A binder at this site must cover exposed hydrophobic side chains, on a surface of helix, strand and loop, while accommodating the lysines and glutamines around them. The target is an RNA-binding S4 domain-containing protein from an Erysipelotrichia bacterium, and the binder is a nanobody. All structures and binding effects here are computed, not measured.

Target sequence: MIVKINTEYIELQQFLKLTDWISSGGEAKIAVKKLKIKIDGAEENRRGRKIYPGSIVEIENKKYEVK

Starting nanobody: QVQLVESGGGLVQAGGSLRLSCAASGNISDLNIRGWYRQTPGSQRELVATISSIEIDPAGNTNYVDSVKGRFTISGDNAKNTVYLQMSSLKPEDTAVYYCNLELFPPGDSGSENYWGQGTQVTVSS

Predicted complex (target, then binder):
């Protein structure tokens, strides 16, 4: 999937909310520990991680290209 | 701190068209979902259409309730902080109060914020 953002970056917790992996910000703290998340091939568990255009985000079996 | 003002409602004959506008004032985060909902007396407010600030290919950035697909189009003008609902081929069953909704996703762990307009009446006569 391709995710086009209108901002300089998107935080992992914002990404999770806007891609419907979570429904509220309170869920992000638990979700980053529960979900298998990789950014550019590296495991990520920080909900405030900044994701810039050009990055690949993998959540479980789904792959997103951020543009 | 955000206020939403709907406009463009009114009385129209079946088969006609209307364009609803929703202008937002205040501090709007760049990541958001804007939407239109409608309500008839005695019923719950129902989703009509949403538009997201992000686009996910191939899913897109808009969503519509089935009963309006092909007839209604949601769009945004970021320069004016305004979202529109173009309604075409209107039917009497589209008669309702239409509400604008704004959901904000600010950075940090603050959750989402939801704002609603006052509503604008749309009446479709046969």
């Amino acid at each position: 999937m391709i995710v086009k953002i209108n901002t300089e970056y998107i935080e992992l917790q914002q990404f999770l909310k806007l891609t419907d992996w979570i429904s509220s910000g309170g869920e992000a703290k638990i979700a980053v520990k529960k979900l298998k998340i990789k950014i550019d091939g590296a495991e990520e568990n920080r909900r405030g991680r900044k994701i810039y255009p050009g990055s690949i985000v993998e959540i479980e079996n789904k792959k997103y290209e951020v543009k | 701190q955000v206020q939403l003002v709907e406009s463009g409602g009114g009385l129209v004959q079946a088969g006609g068209s209307l364009r609803l506008s929703c202008a937002a004032s205040g501090n709007i985060s760049d990541l958001n979902i804007r939407g239109w909902y409608r309500q008839t007396p005695g019923s719950q407010r129902e989703l009509v259409a949403t538009i997201s600030s992000i686009e996910i290919d191939p899913a897109g950035n808009t969503n519509y309730v089935d009963s309006v697909k092909g007839r209604f189009t949601i769009s945004g003008d970021n320069a004016k902080n305004t979202v529109y609902l173009q309604m075409s081929s209107l039917k009497p069953e589209d008669t309702a109060v239409y509400y604008c909704n704004l959901e904000l996703f600010p950075p940090g762990d603050s959750g989402s914020e939801n704002y609603w307009g006052q509503g604008t009446q749309v009446t479709v006569s046969s």

Numbering runs sequentially along each chain, with no antibody scheme. Every change is in the nanobody and is made on the current lead, initially the starting design.

The first variant combines S53P, D57A and F105L. In CDR2, S53 grazes target N6 and D57 pairs backbone to backbone with target I2. In CDR3, F105 packs on target helix residues K17 and L18 and forms a backbone hydrogen bond to Q14. These substitutions are predicted to reduce affinity sharply. No reliable pose emerges, and no single change can be blamed.

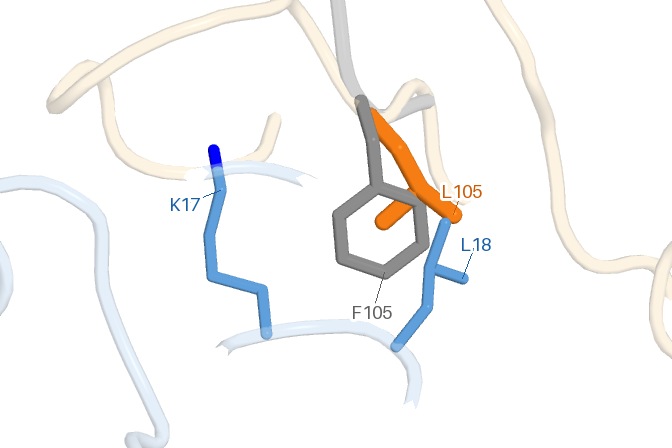
F105L near target K17 and L18, overlaid on the earlier pose, with the old side chain gray, the new one orange and target residues blue. Only one of the repeated predictions is pictured each time, with dashes for its possible hydrogen bonds; only those that persist from model to model count as bonds in the text.

L31I alters a CDR1 leucine lying against target T7, I10, Q14 and L18. If this change is made, binding is likely to be poorer. The model finds no convincing placement. Isoleucine is equally hydrophobic but branches nearer the backbone, so shape may matter here.

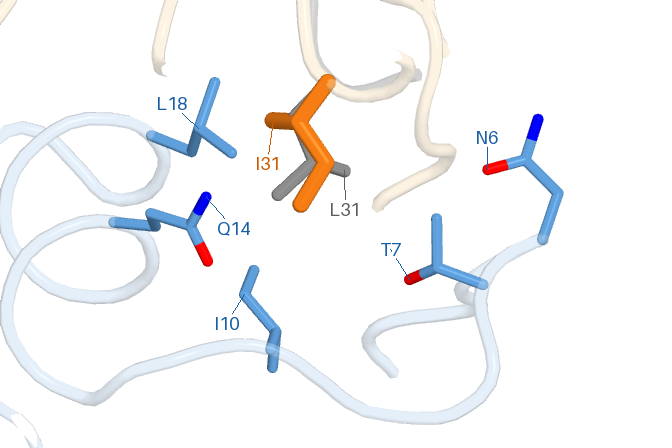
L31I among target N6, T7, I10, Q14 and L18.

D30A shortens a CDR1 residue resting on target T7. The variant is expected to bind on par with the current lead. Alanine makes no steady contact, which suggests the aspartate contributes little.

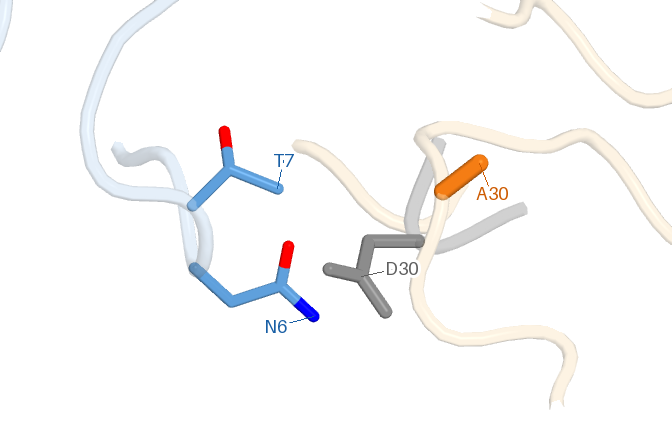
D30A beside target N6 and T7.

S52I, F105Q and P107T come together. S52 brushes target L18, F105 covers target K17 and L18, and P107 skims target E11 and Q14. The variant probably binds much less strongly, by prediction. Its pose is uncertain. Polar glutamine may suit the target leucine poorly, though its effect is not isolated.

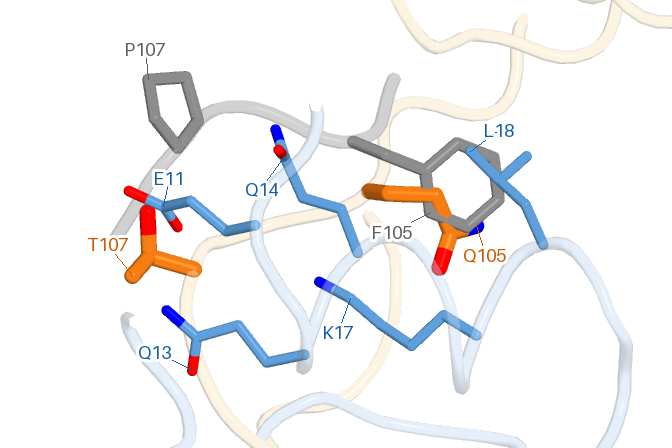
F105Q and P107T on the earlier pose, with target E11, Q13, Q14, K17 and L18.

D30G, E55I and D109G affect D30's contact with target T7, E55's packing and backbone pairing with target K4, and D109's salt bridge to target R47. The substitutions are predicted to be neutral for affinity. I55 keeps the backbone bond, G30 and G109 only graze the target, and nanobody G108 loses its bond to target Q13. The salt bridge appears dispensable in this combination.

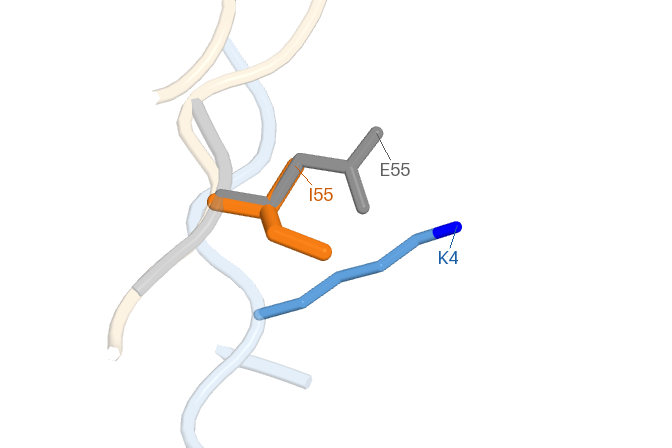
E55I beside target K4.

I33F, E55Y and G111E replace residues that respectively pack on target L18, pair with target K4 and brush target K17. With these changes, computed binding is likely to be poorer. No pose is dependable. The larger side chains might crowd the interface, but there are no contacts to confirm it.

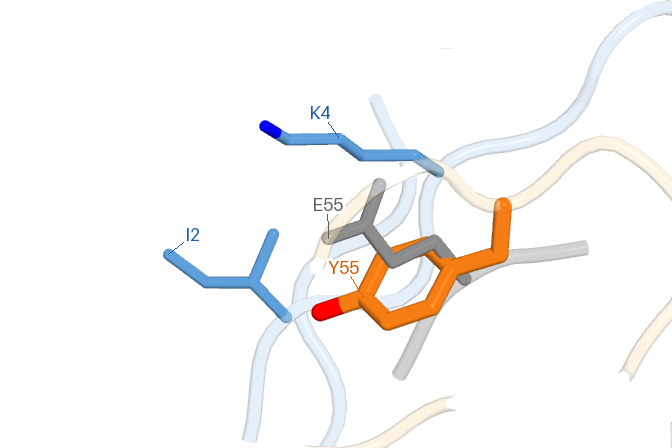
E55Y on the earlier pose, with target I2 and K4.

S53H, E55Y and F105A alter the light touch on target N6, the pairing with target K4 and the packing on target K17 and L18. Far weaker binding than the current lead is expected. The nanobody cannot be placed confidently. Alanine may leave the helix underpacked, although either CDR2 change could also be responsible.

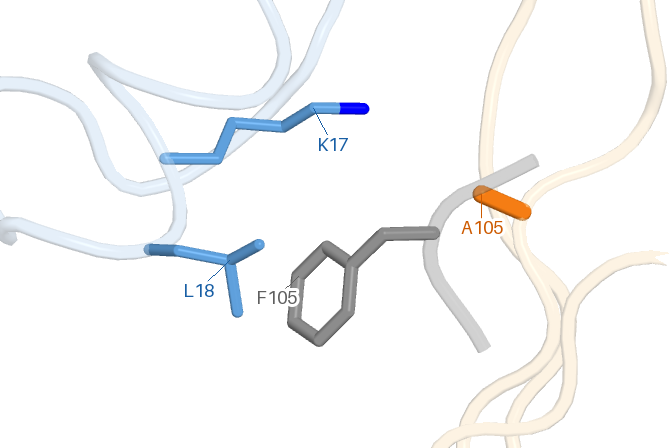
F105A on the earlier pose, with target K17 and L18.

In L31M, S53N and I54S, the original L31 and I54 both pack on target L18, I54 also meets target I5, and S53 grazes target N6. The modelled variant probably binds less strongly. Its placement is unresolved; disturbing the hydrophobic cover of target L18 is a plausible cause.

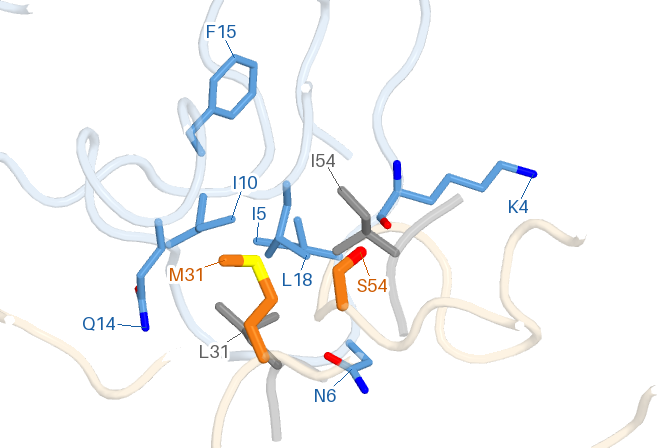
L31M and I54S on the earlier pose, with target K4, I5, N6, I10, Q14, F15 and L18.

E55I is now made alone, at the residue paired with target K4. The substitution is predicted to reduce affinity greatly, and no credible pose remains. The same change was tolerated alongside D30G and D109G, a difference the contacts do not explain.

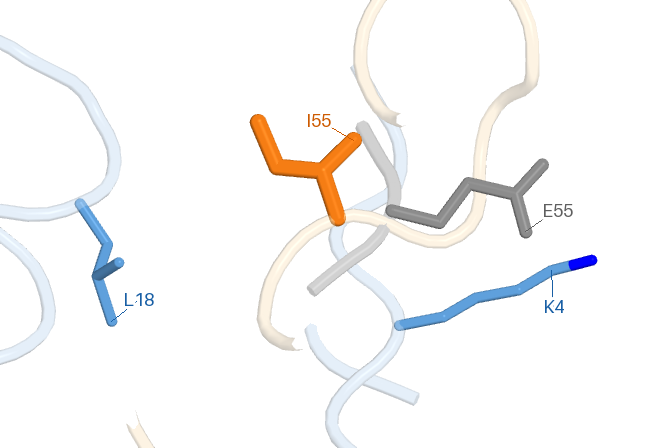
E55I on the earlier pose, with target K4 and L18.

E55D shortens that same partner of target K4 while keeping its charge. If it is made, binding is expected to be poorer. The pose is again uncertain, and negative charge alone seems insufficient here.

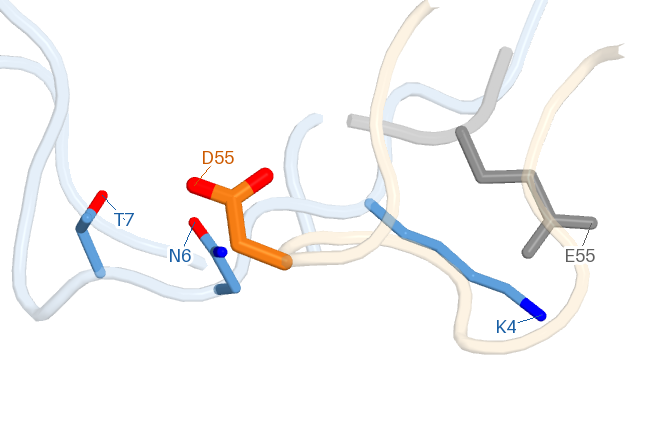
E55D on the earlier pose, with target K4, N6 and T7.

S53K, G108E and S112A change serines that graze target N6 and K17, and a glycine with backbone hydrogen bonds to target E11 and Q13. Predicted binding is weaker than the current lead's. No trustworthy pose results. A glutamate near target E11 could be repelled, but that is not tested separately.

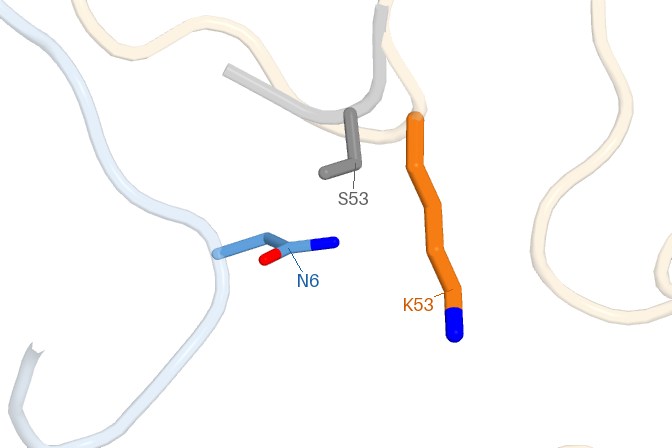
S53K on the earlier pose, with target N6.

F105V puts a small branched side chain in place of the ring on target K17 and L18. The modelled variant probably binds far more strongly, and it becomes the current lead. V105 keeps those contacts and the backbone bond to target Q14, and now also packs on Q14, while nanobody I54 loses contact with target I5. A compact hydrophobic group may seat more snugly on the helix. The earlier leucine and alanine came with other changes, so they offer no clean comparison.

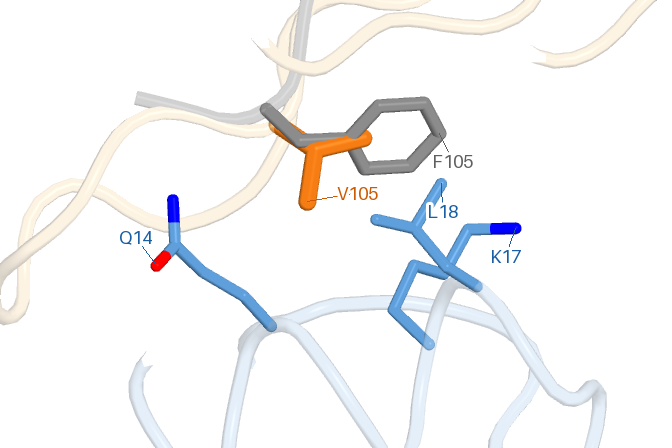
F105V against target Q14, K17 and L18.

D30K, L31I and G108V alter D30 on target T7, L31 on the patch around target I10 and L18, and G108 at target E11 and Q13. These substitutions are predicted to reduce affinity severely. No pose can be trusted. L31I was unfavorable alone on the starting design and may contribute again.

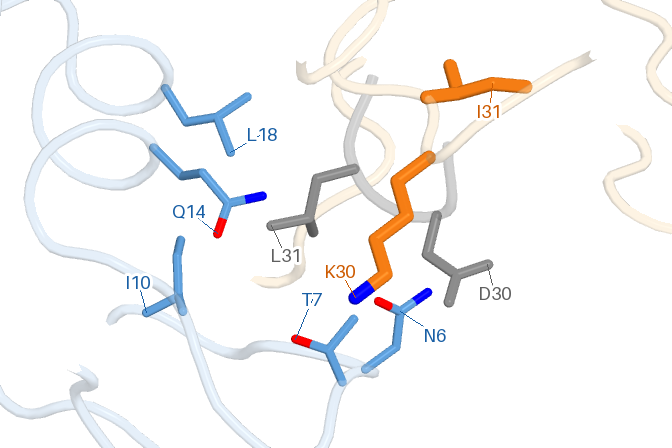
L31I and D30K on the earlier pose, with target N6, T7, I10, Q14 and L18.

D30L, L31F and I56V change the same CDR1 pair, plus a CDR2 isoleucine packed on target M1, V3 and T19. With these made, binding is expected to be much poorer. The model settles on no clear arrangement. Phenylalanine may be too bulky for the leucine's place, though the other changes cloud that reading.

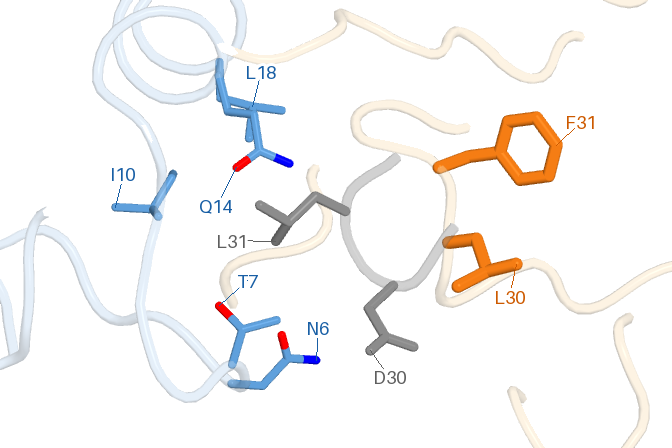
L31F and D30L on the earlier pose, with target N6, T7, I10, Q14 and L18.

D57E, D109L and S112Q replace the backbone partner of target I2, the salt-bridge partner of target R47 and a serine skimming target K17 and G25. Stronger binding is predicted, and this variant becomes the current lead. E57 keeps the backbone pairing and adds a salt bridge to target K4, L109 packs on target Q13, Q14 and G25, and Q112 makes no lasting contact. Nanobody E55 stops packing on target K4, and nanobody G108 loses its bond to target Q13. Glutamate's longer reach and leucine's added packing could both help, but neither is isolated.

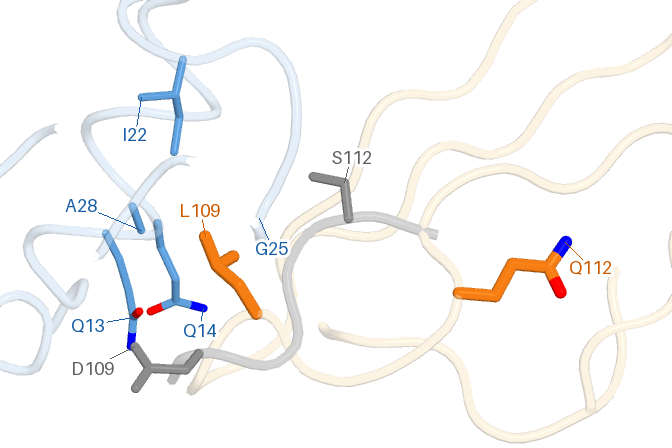
D109L and S112Q, with the old binder overlaid on the new pose, near target Q13, Q14, I22, G25 and A28.

L109F enlarges the residue lying on target Q13, Q14 and G25. In the model, the variant binds about as strongly, so leucine stays. The ring keeps those contacts and also reaches target K17 and S24, suggesting room for bulk without any reward for it.

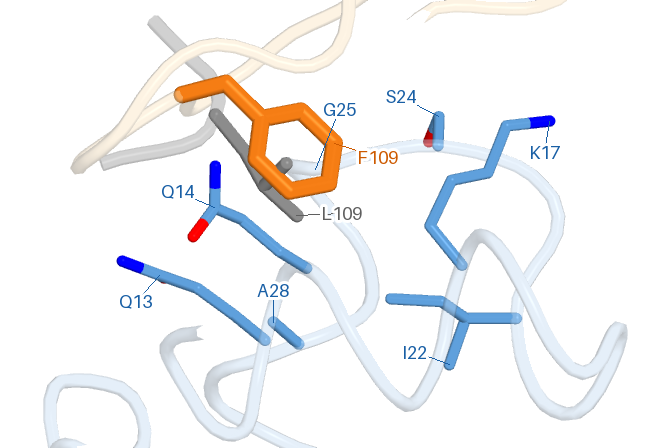
L109F among target Q13, Q14, K17, I22, S24, G25 and A28.

V105E introduces a charge where valine packs on target Q14, K17 and L18. The substitution is predicted to reduce affinity drastically. E105 keeps the backbone bond and still meets target K17 and L18, but the pose shifts, and its packing on target Q14 disappears along with nanobody L109's packing. Despite the nearby lysine, a carboxylate is probably costly against target L18.

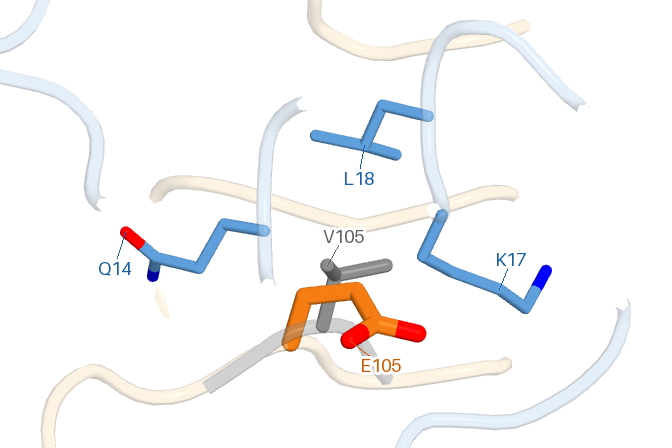
V105E against target Q14, K17 and L18.

E55L changes the residue whose backbone pairs with target K4. If it is made, predicted binding is far poorer. No firm pose is found. Every lone replacement at this position has been unfavorable, which a backbone contact does not readily explain.

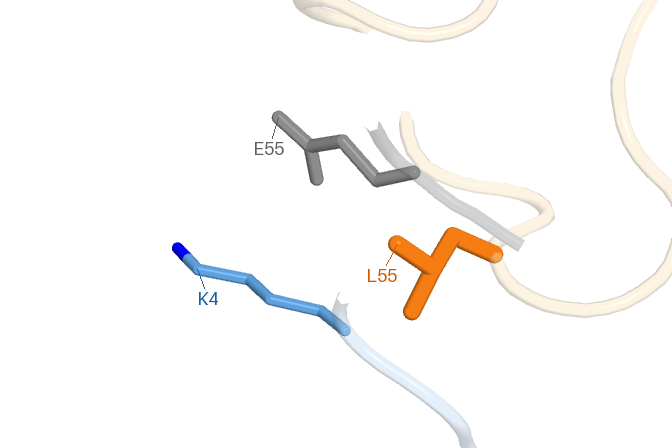
E55L on the earlier pose, with target K4.

G108S adds a side chain to the glycine bonded through its backbone to target E11. The variant is expected to show weaker binding than the current lead. The bond survives, so the contacts give no explanation; the loop may need glycine's conformational freedom.

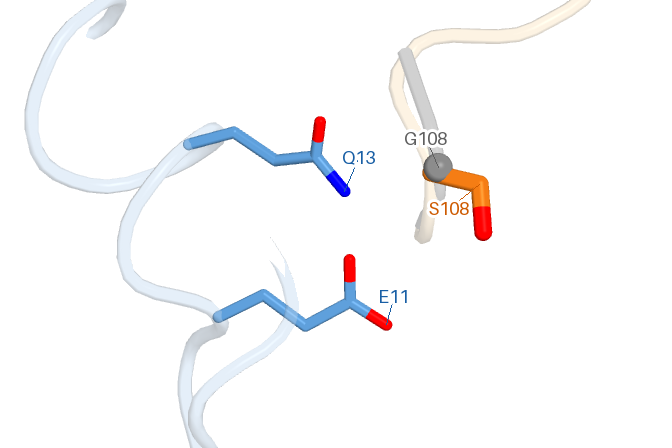
G108S near target E11 and Q13.

The best design overall carries D57E, F105V, D109L and S112Q. It has a confidently modelled interface and is predicted to bind far better than the start.

Final nanobody: QVQLVESGGGLVQAGGSLRLSCAASGNISDLNIRGWYRQTPGSQRELVATISSIEIEPAGNTNYVDSVKGRFTISGDNAKNTVYLQMSSLKPEDTAVYYCNLELVPPGLSGQENYWGQGTQVTVSS

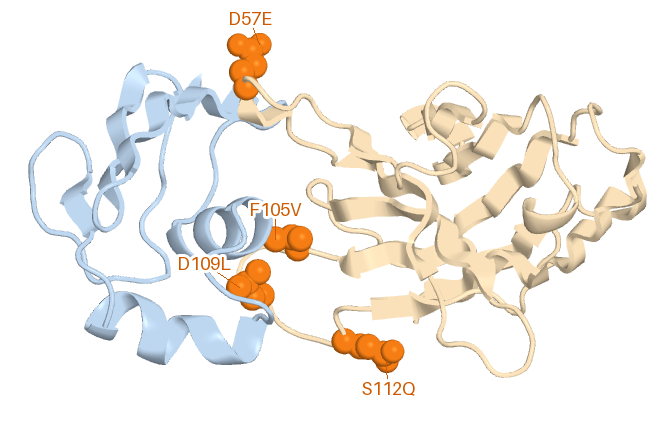
The final complex, with the target pale blue, the nanobody pale orange and side chains that differ from the start as orange spheres.

The predictions favor hydrophobic cover of target L18 by nanobody L31, I33, I54 and V105. Compact valine at 105 gives the clearest gain, and leucine is preferred to isoleucine at 31. CDR2 should pair its backbone with target K4 and I2 through E55 and E57, with I56 packed on target V3 and T19. Acidic side chains suit the target's lysines in the final model, where nanobody E57 bridges to K4 and nanobody E103 to K17. In CDR3, the favored arrangement keeps glycine at 108, has leucine or phenylalanine at 109 over target Q13, Q14 and G25, and lets E113 hydrogen bond to that glycine's backbone on the target. Nanobody position 30 tolerates alanine. The predictions argue against glutamate at 105, replacing E55 on its own, adding a side chain at 108, and assuming that a conservative swap is harmless.